# Substitutions in a nanobody directed at a bacterial cupin domain-containing protein

The target was a cupin domain-containing protein from Bacteria, with the sequence: MPLLHATDHQSFDIPGTRFTGLAAPSRGASETATWRLNVQPGTAGTPHRVTREEIFVALSGTAQATLNGEVLDIPAGDTLIVPASSTFALANPYDAPFEAIAIFPVGGEFVVGDAAPFTLPWAR

The starting nanobody, numbered sequentially along its chain, was: QVQLVESGGGLVQAGGSLRLSCAASGSLKDFYSLGWYRQAPGKQREVVATSFFGLFTSYADSVKGRFTISRDNDKNTVDLQMNNLKPEDTADYYCRAMKARNGTDIKEYWGQGTQVTVSS

The two are predicted to dock like this:
Amino acid sequence: MPLLHATDHQSFDIPGTRFTGLAAPSRGASETATWRLNVQPGTAGTPHRVTREEIFVALSGTAQATLNGEVLDIPAGDTLIVPASSTFALANPYDAPFEAIAIFPVGGEFVVGDAAPFTLPWAR
Amino acid sequence: QVQLVESGGGLVQAGGSLRLSCAASGSLKDFYSLGWYRQAPGKQREVVATSFFGLFTSYADSVKGRFTISRDNDKNTVDLQMNNLKPEDTADYYCRAMKARNGTDIKEYWGQGTQVTVSS
């Protein structure tokens, strides 16, 4: 069934951020994973590196990204392209929740500090 | 001030198992990264396993499928279950915890280490 119902989505929480898995291999997508994120006000970003290109489509609020050392605001309506091998952090220092859709290739990995690369649970 | 204390090391035969435990004096929920590292004689310290936010885990290739990192928020410990041990796993094992402070200011804490010896 290529249509995925909203009532079947699974959410994953870390402090200040909720991730909601949309498309993933476990749900029938073979090439592209997608998820929604909600970043609460005051949430600090965690620097990490992405192994593949990641795209964010901002839906509401404003986030502050640090991309390869450059600080950028991402207001609702904007799209951010995070190139493969970029160092990236996403924070919300503002007073409203930030919501966005993230798009990432299946098999893309995250690297935090000196740890081994890993895949995201909601993109599997 | 956070203190980390490792336990569970010892001598074990190849193919055996050990469970290391790292007890923290503060709440582990405050740390975004909890991990185990090891240092064999004459080698640099290397990452073994890391847990991020209690949601993501990563493992060195040499231990994948044999080692499992876990946290117990009730006991305030982070544990490393080591199965199918090999002589090359012989090392001092260290617990590391990291928390973010403002911006990119990261504070890290290390335990004193526990020795694991795997005999062939």

All structures and binding outcomes below are computed predictions, and none was tested experimentally.

1. The first step combined two CDR2 substitutions, F to L at position 53 and S to D at position 58, and ranked worse than its parent, the starting design. The nanobody's F53 had rested on target I14 and P15, while its S58 had hydrogen-bonded to the backbone of target A116 and touched A116 and F118. The variant could not be placed reliably on the target, so the structural cause remained unknown. The parent was kept.

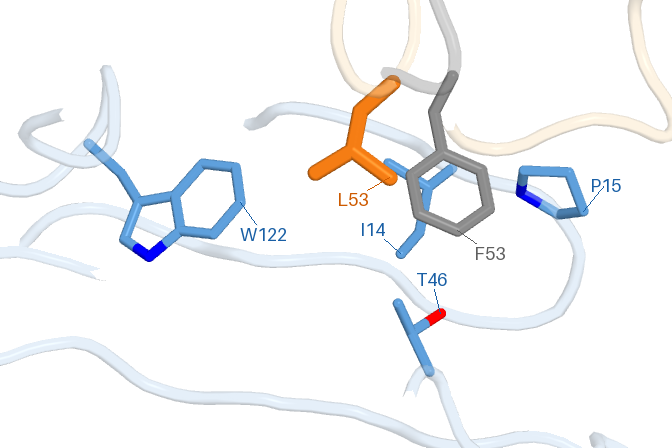
F to L at position 53 near target I14, P15, T46 and W122, with the old side chain in gray, the new one in orange and target residues in blue. Each close-up shows one of several predicted models, with close polar atoms joined by dashes; some don't hold up in repeat predictions, and the text doesn't count them.

2. Changing S to L at position 33 (CDR1) and N to L at position 102 (CDR3) was predicted to strengthen binding greatly. Neither polar residue had made a lasting contact, whereas L33 lay against target V112 and L102 against target A44, plausibly burying nonpolar surface. The nanobody also shifted: its Y32 gained target P47 and V112, and its F52 exchanged target A115 for T46, although its F56 left target W122. The benefit could not be apportioned between the leucines, and both were carried into the new parent.

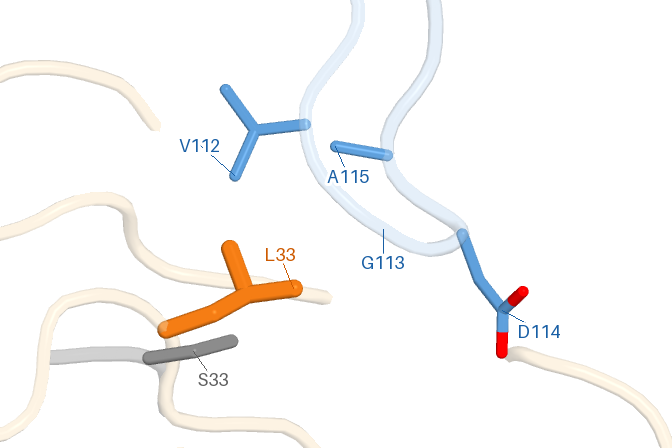
S to L at position 33, beside target V112, G113, D114 and A115.

3. With Y to K at position 32 and F to M at position 56, predicted affinity decreased sharply. The nanobody's Y32 had spanned target T46, P47 and V112; lysine formed a hydrogen bond to T46 but lost the other two. M56 preserved the contact with target F118 and added P121. A flexible, charged side chain probably substituted poorly for the ring at position 32, though the methionine may have contributed. Neither substitution was retained.

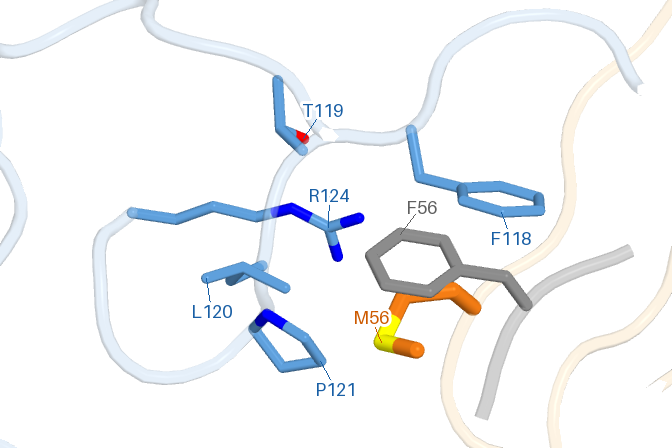
F to M at position 56, near target F118, P121 and R124.

4. Substituting F to W at position 53 and F to L at position 56 was predicted to impair binding. W53 covered target I14 and P15 as phenylalanine had, and L56 touched target P121 as well as F118. The nanobody's S58 lost its contact with target A115, but these small differences did not clearly explain the decline. The parent stood.

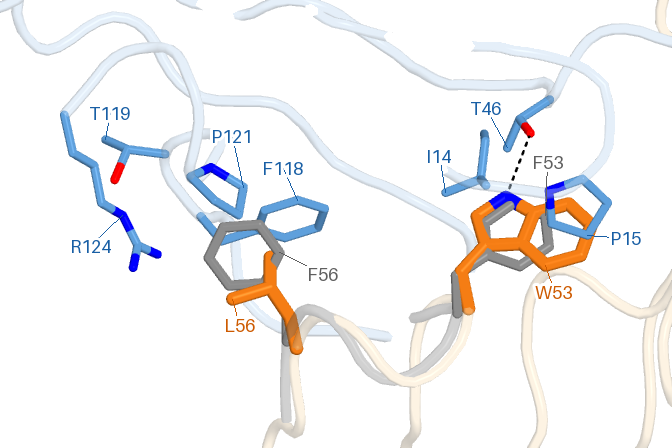
F to W at position 53 and F to L at position 56, with target I14, P15, F118 and P121.

5. The pairing of Y to L at position 32 with S to D at position 58 ranked far worse. L32 reached only target V112, giving up T46 and P47. D58 lost serine's hydrogen bond to the target A116 backbone and its contact with A115, and the nanobody's framework residues Y37 and V47 no longer lay against target D114. New CDR3 contacts with target G113, P47 and T87 evidently did not compensate, and the variant was discarded.

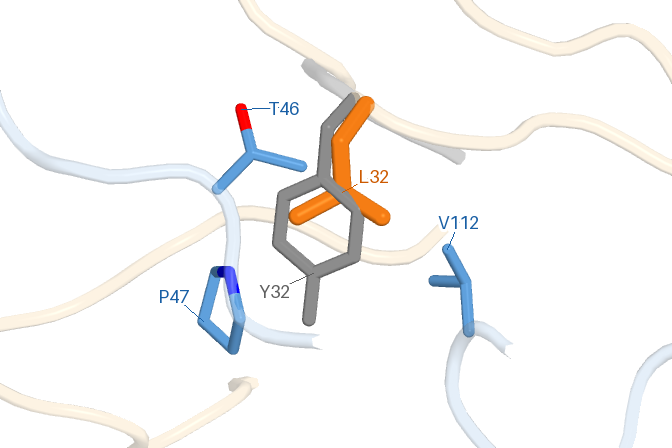
Y to L at position 32, facing target T46, P47 and V112.

6. Two adjacent CDR3 substitutions, L to A at position 102 and G to E at position 103, were predicted to be very harmful. Alanine no longer reached target A44. Glutamate only grazed target P47, T66 and A89, so it introduced a charge without a partner, and may also have restricted a loop that glycine had left flexible. Either effect could have mattered, and the parent was unchanged.

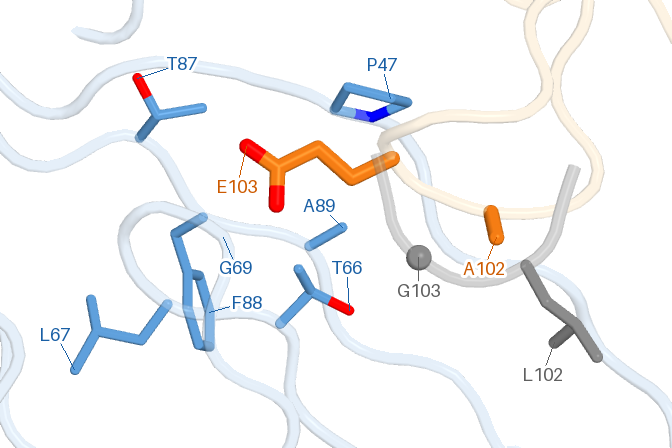
L to A at position 102 and G to E at position 103, with target P47, T66, T87 and A89.

7. Changing F to L at position 52 and F to D at position 56 left predicted affinity about the same. L52 held target V112 and F118 but lost T46, and the nanobody's L33 slipped off V112. D56 stayed against target F118 and formed a salt bridge with R124, which phenylalanine could not do. A gain in charge pairing may have offset a loss of nonpolar contact. Neither substitution was adopted.

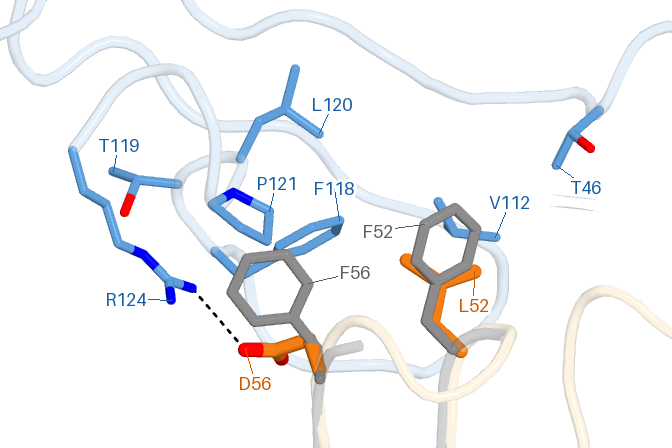
F to L at position 52 and F to D at position 56, with target T46, V112, F118 and R124.

8. The variant carrying Y to F at position 32 and F to L at position 52 was predicted to bind more weakly. F32 kept target T46 and V112 but not P47, and L52 again lost T46. The nanobody's L33, F53 and L55 also parted from target V112, P15 and I14, respectively, while smaller gains appeared at target T46 and A89. Two conservative substitutions thus appeared to loosen neighbouring contacts, and the parent was retained.

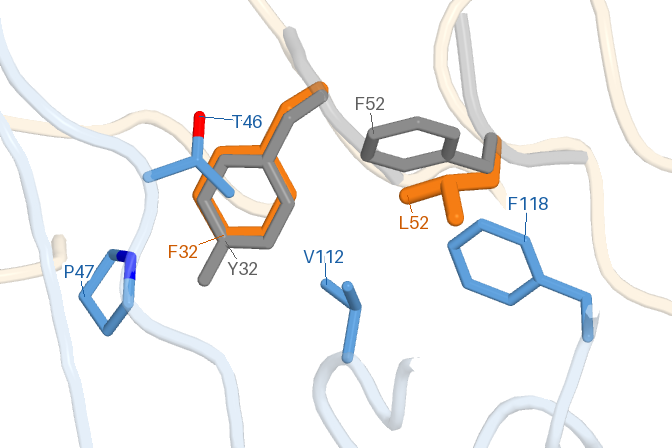
Y to F at position 32 and F to L at position 52, around target T46, P47, V112 and F118.

9. Together, F to W at position 56 and S to G at position 58 were predicted to be harmless, with no clear benefit. Glycine gave up serine's contact with target A115 and its hydrogen bond to A116. The larger W56 extended from target F118 onto those same alanines, perhaps making up for the missing serine. The pair was not carried forward.

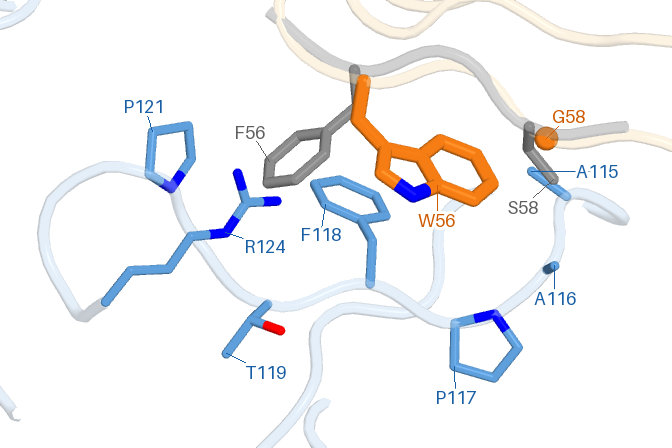
F to W at position 56 and S to G at position 58, alongside target A115, A116 and F118.

10. Predicted affinity increased with F to Y at position 53 and F to E at position 56. Y53 preserved the ring's contacts with target I14 and P15. E56 remained against target F118 and, like aspartate in step 7, formed a salt bridge with R124. That bridge was the most evident gain, although the tyrosine's contribution was not separated from it. Despite the nanobody's F52 losing target T46, this design became the parent.

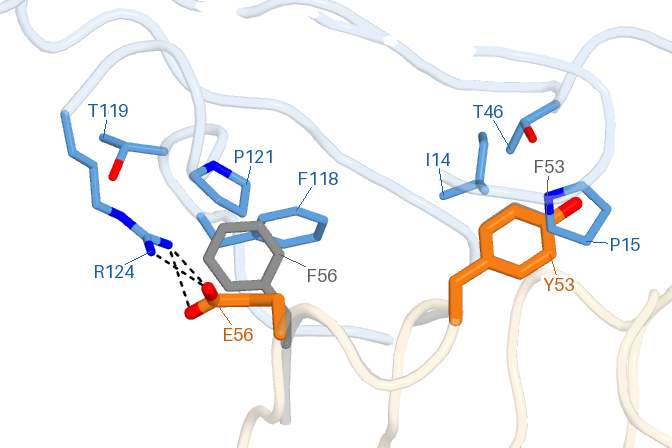
F to Y at position 53 and F to E at position 56, with target I14, P15, F118 and R124.

11. Introducing L to F at position 33 and S to A at position 58 was predicted to weaken binding severely. F33 touched target G113 as well as V112, while A58 lost the hydrogen bond to the target A116 backbone and scarcely met that residue. Because removing serine had been tolerated in step 9, albeit alongside tryptophan, a poor fit of the bulkier F33 was a possible cause; the contacts alone did not establish it. Both substitutions were dropped.

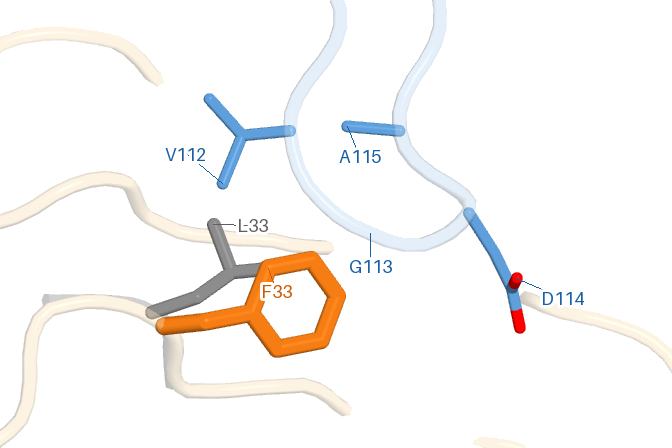
L to F at position 33, next to target V112, G113, D114 and A115.

12. A step combining L to I at position 55, S to N at position 58 and T to F at position 104 ranked about level with the parent. I55 settled on target I14 and W122, which leucine had only brushed. N58 touched target A116 without serine's hydrogen bond. Whereas T104 had met only target T66, F104 also covered P47, T87, F88 and A89. The broader contact brought no net predicted gain, possibly because of the lost hydrogen bond, and the parent stayed.

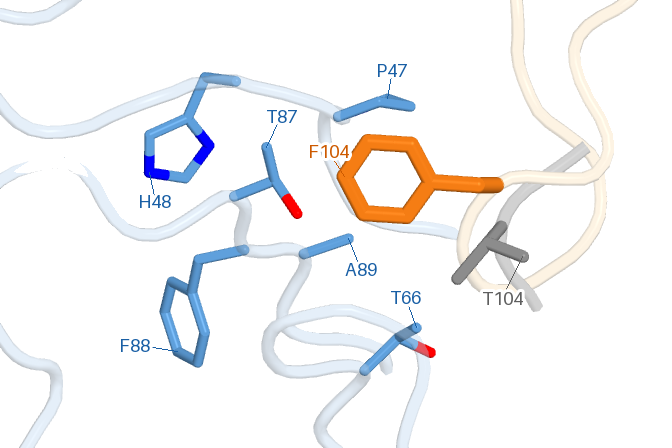
T to F at position 104, near target P47, T66, T87, F88 and A89.

13. Substitution of F to L at position 52 and L to R at position 102 lowered predicted affinity. L52 still met target V112 and F118, though with a smaller side chain. L102 had lain loosely along target G42, T43, A44, A91 and P93, and arginine found no stable contact on this uncharged surface. A new hydrogen bond from the nanobody's Y53 to target T46 was apparently insufficient, and the variant was set aside.

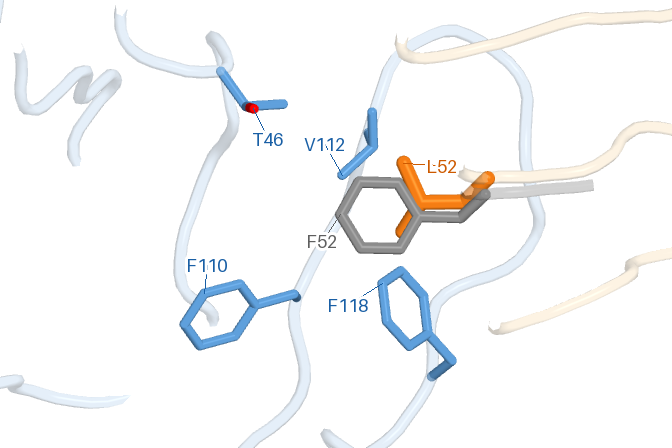
F to L at position 52, among target T46, F110, V112 and F118.

14. Changing Y to L at position 32 and F to V at position 52 also ranked worse. As in step 5, L32 retained target V112 but lost T46 and P47. V52 kept both V112 and F118, and the nanobody's Y53 again hydrogen-bonded to target T46. Smaller aliphatic side chains probably filled this region less completely than the two rings, which were kept.

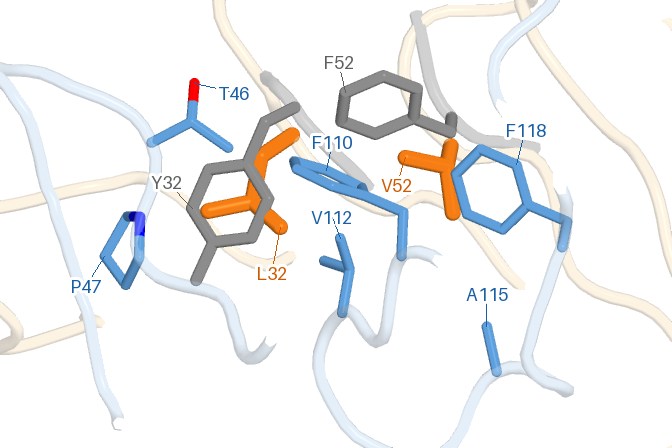
Y to L at position 32 and F to V at position 52, with target T46, P47, V112 and F118.

15. The substitutions T to W at position 50 and A to L at position 100 were predicted to impair binding strongly. W50 added target F118 to threonine's contact with A115, and L100 pressed on the target loop from A44 to P47, which alanine had only skimmed. However, the nanobody's Y32 lost target P47 and its T104 lost T66. The added bulk may have displaced better contacts than it created, and neither substitution was kept.

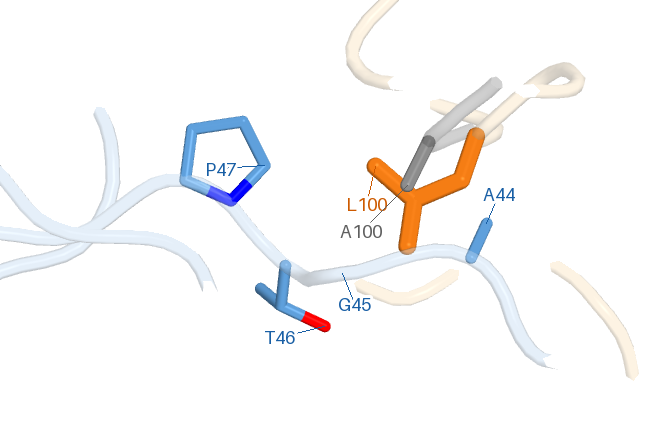
A to L at position 100, against target A44, G45, T46 and P47.

16. In CDR3, M to R at position 98 and T to F at position 104 were predicted to improve binding. M98 had lacked a consistent partner, whereas R98 formed a salt bridge with target D114, already paired with the nanobody's R96. F104 spread over target P47, T66, T87, F88 and A89, as in step 12. Since that step had been neutral, the arginine was a plausible source of the gain, but the differing companion substitutions left this uncertain. Both entered the new parent.

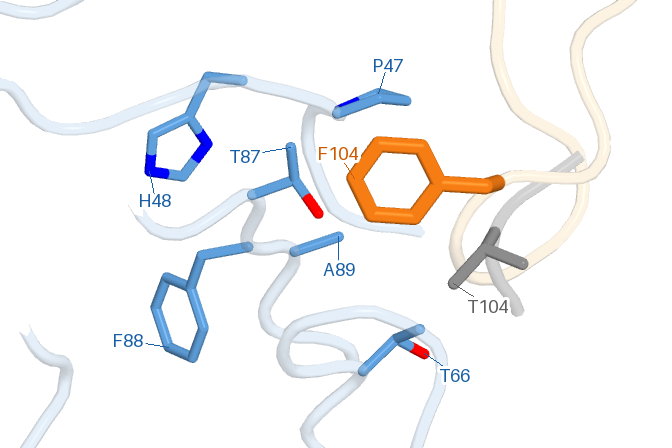
T to F at position 104, shown with target P47, H48, T66, T87, F88 and A89.

17. The combination of K to R at position 29, S to M at position 58 and K to D at position 107 ranked better and was adopted. M58 replaced the hydrogen bond to the target A116 backbone with nonpolar contact against A116 and F118. R29, like lysine, merely brushed target P15, and position 107 remained off the interface. The nanobody's L55 gained target W122 and its L102 gained G42 and P93, while its A100 and F104 left P47 and its F52 left T46. Methionine offered the most direct explanation, although indirect effects of the other substitutions could not be excluded.

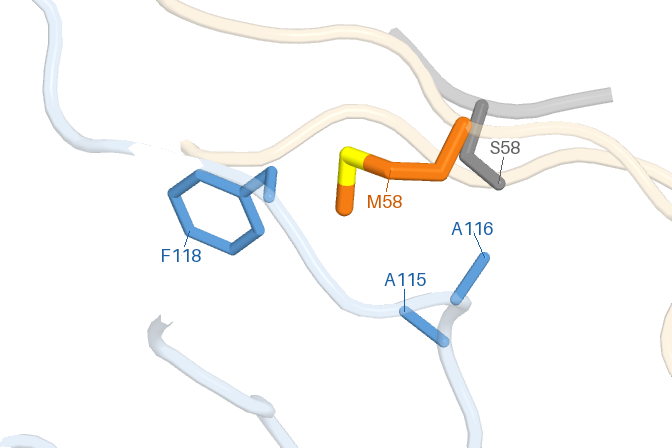
S to M at position 58, beside target A115, A116 and F118.

The design from step 17 was the best overall. It ranked far better than the start, and its interface was predicted with confidence. Its sequence was: QVQLVESGGGLVQAGGSLRLSCAASGSLRDFYLLGWYRQAPGKQREVVATSFYGLETMYADSVKGRFTISRDNDKNTVDLQMNNLKPEDTADYYCRARKARLGFDIDEYWGQGTQVTVSS

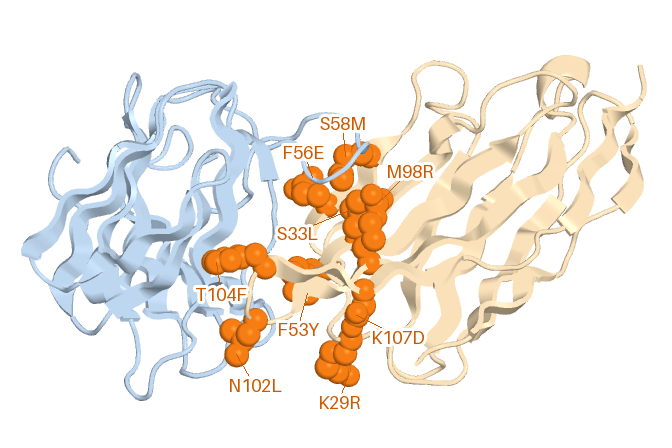
The final complex, with the target in pale blue, the nanobody in pale orange and side chains that differ from the start as orange spheres.

Because substitutions were always made in groups, the preferences of this target were inferred from combinations. The predictions favored a largely nonpolar core, with nanobody Y32 across target T46, P47 and V112, L33 on V112 and A115, and F52 on V112 and F118. Around it, they favored an aromatic ring at position 53 over target I14 and P15, leucine at 102 by G42, A44 and P93, and methionine at 58 against A116 and F118. F104 ended up on the target strands bearing T66, V71 and A89, although its own benefit was uncertain.

Charge was favored where the target supplied a partner: glutamate at nanobody position 56 for target R124, and arginine at 98 joining R96 and the hydrogen-bonding Y37 around target D114. Every variant that replaced Y32 or L102 ranked worse, and none that shrank F52 ranked better. The predictions also argued against unpaired charges, such as nanobody D58, R102 and E103, and against the bulk of F33 or of W50 with L100, whose extra contacts came with much weaker predicted binding.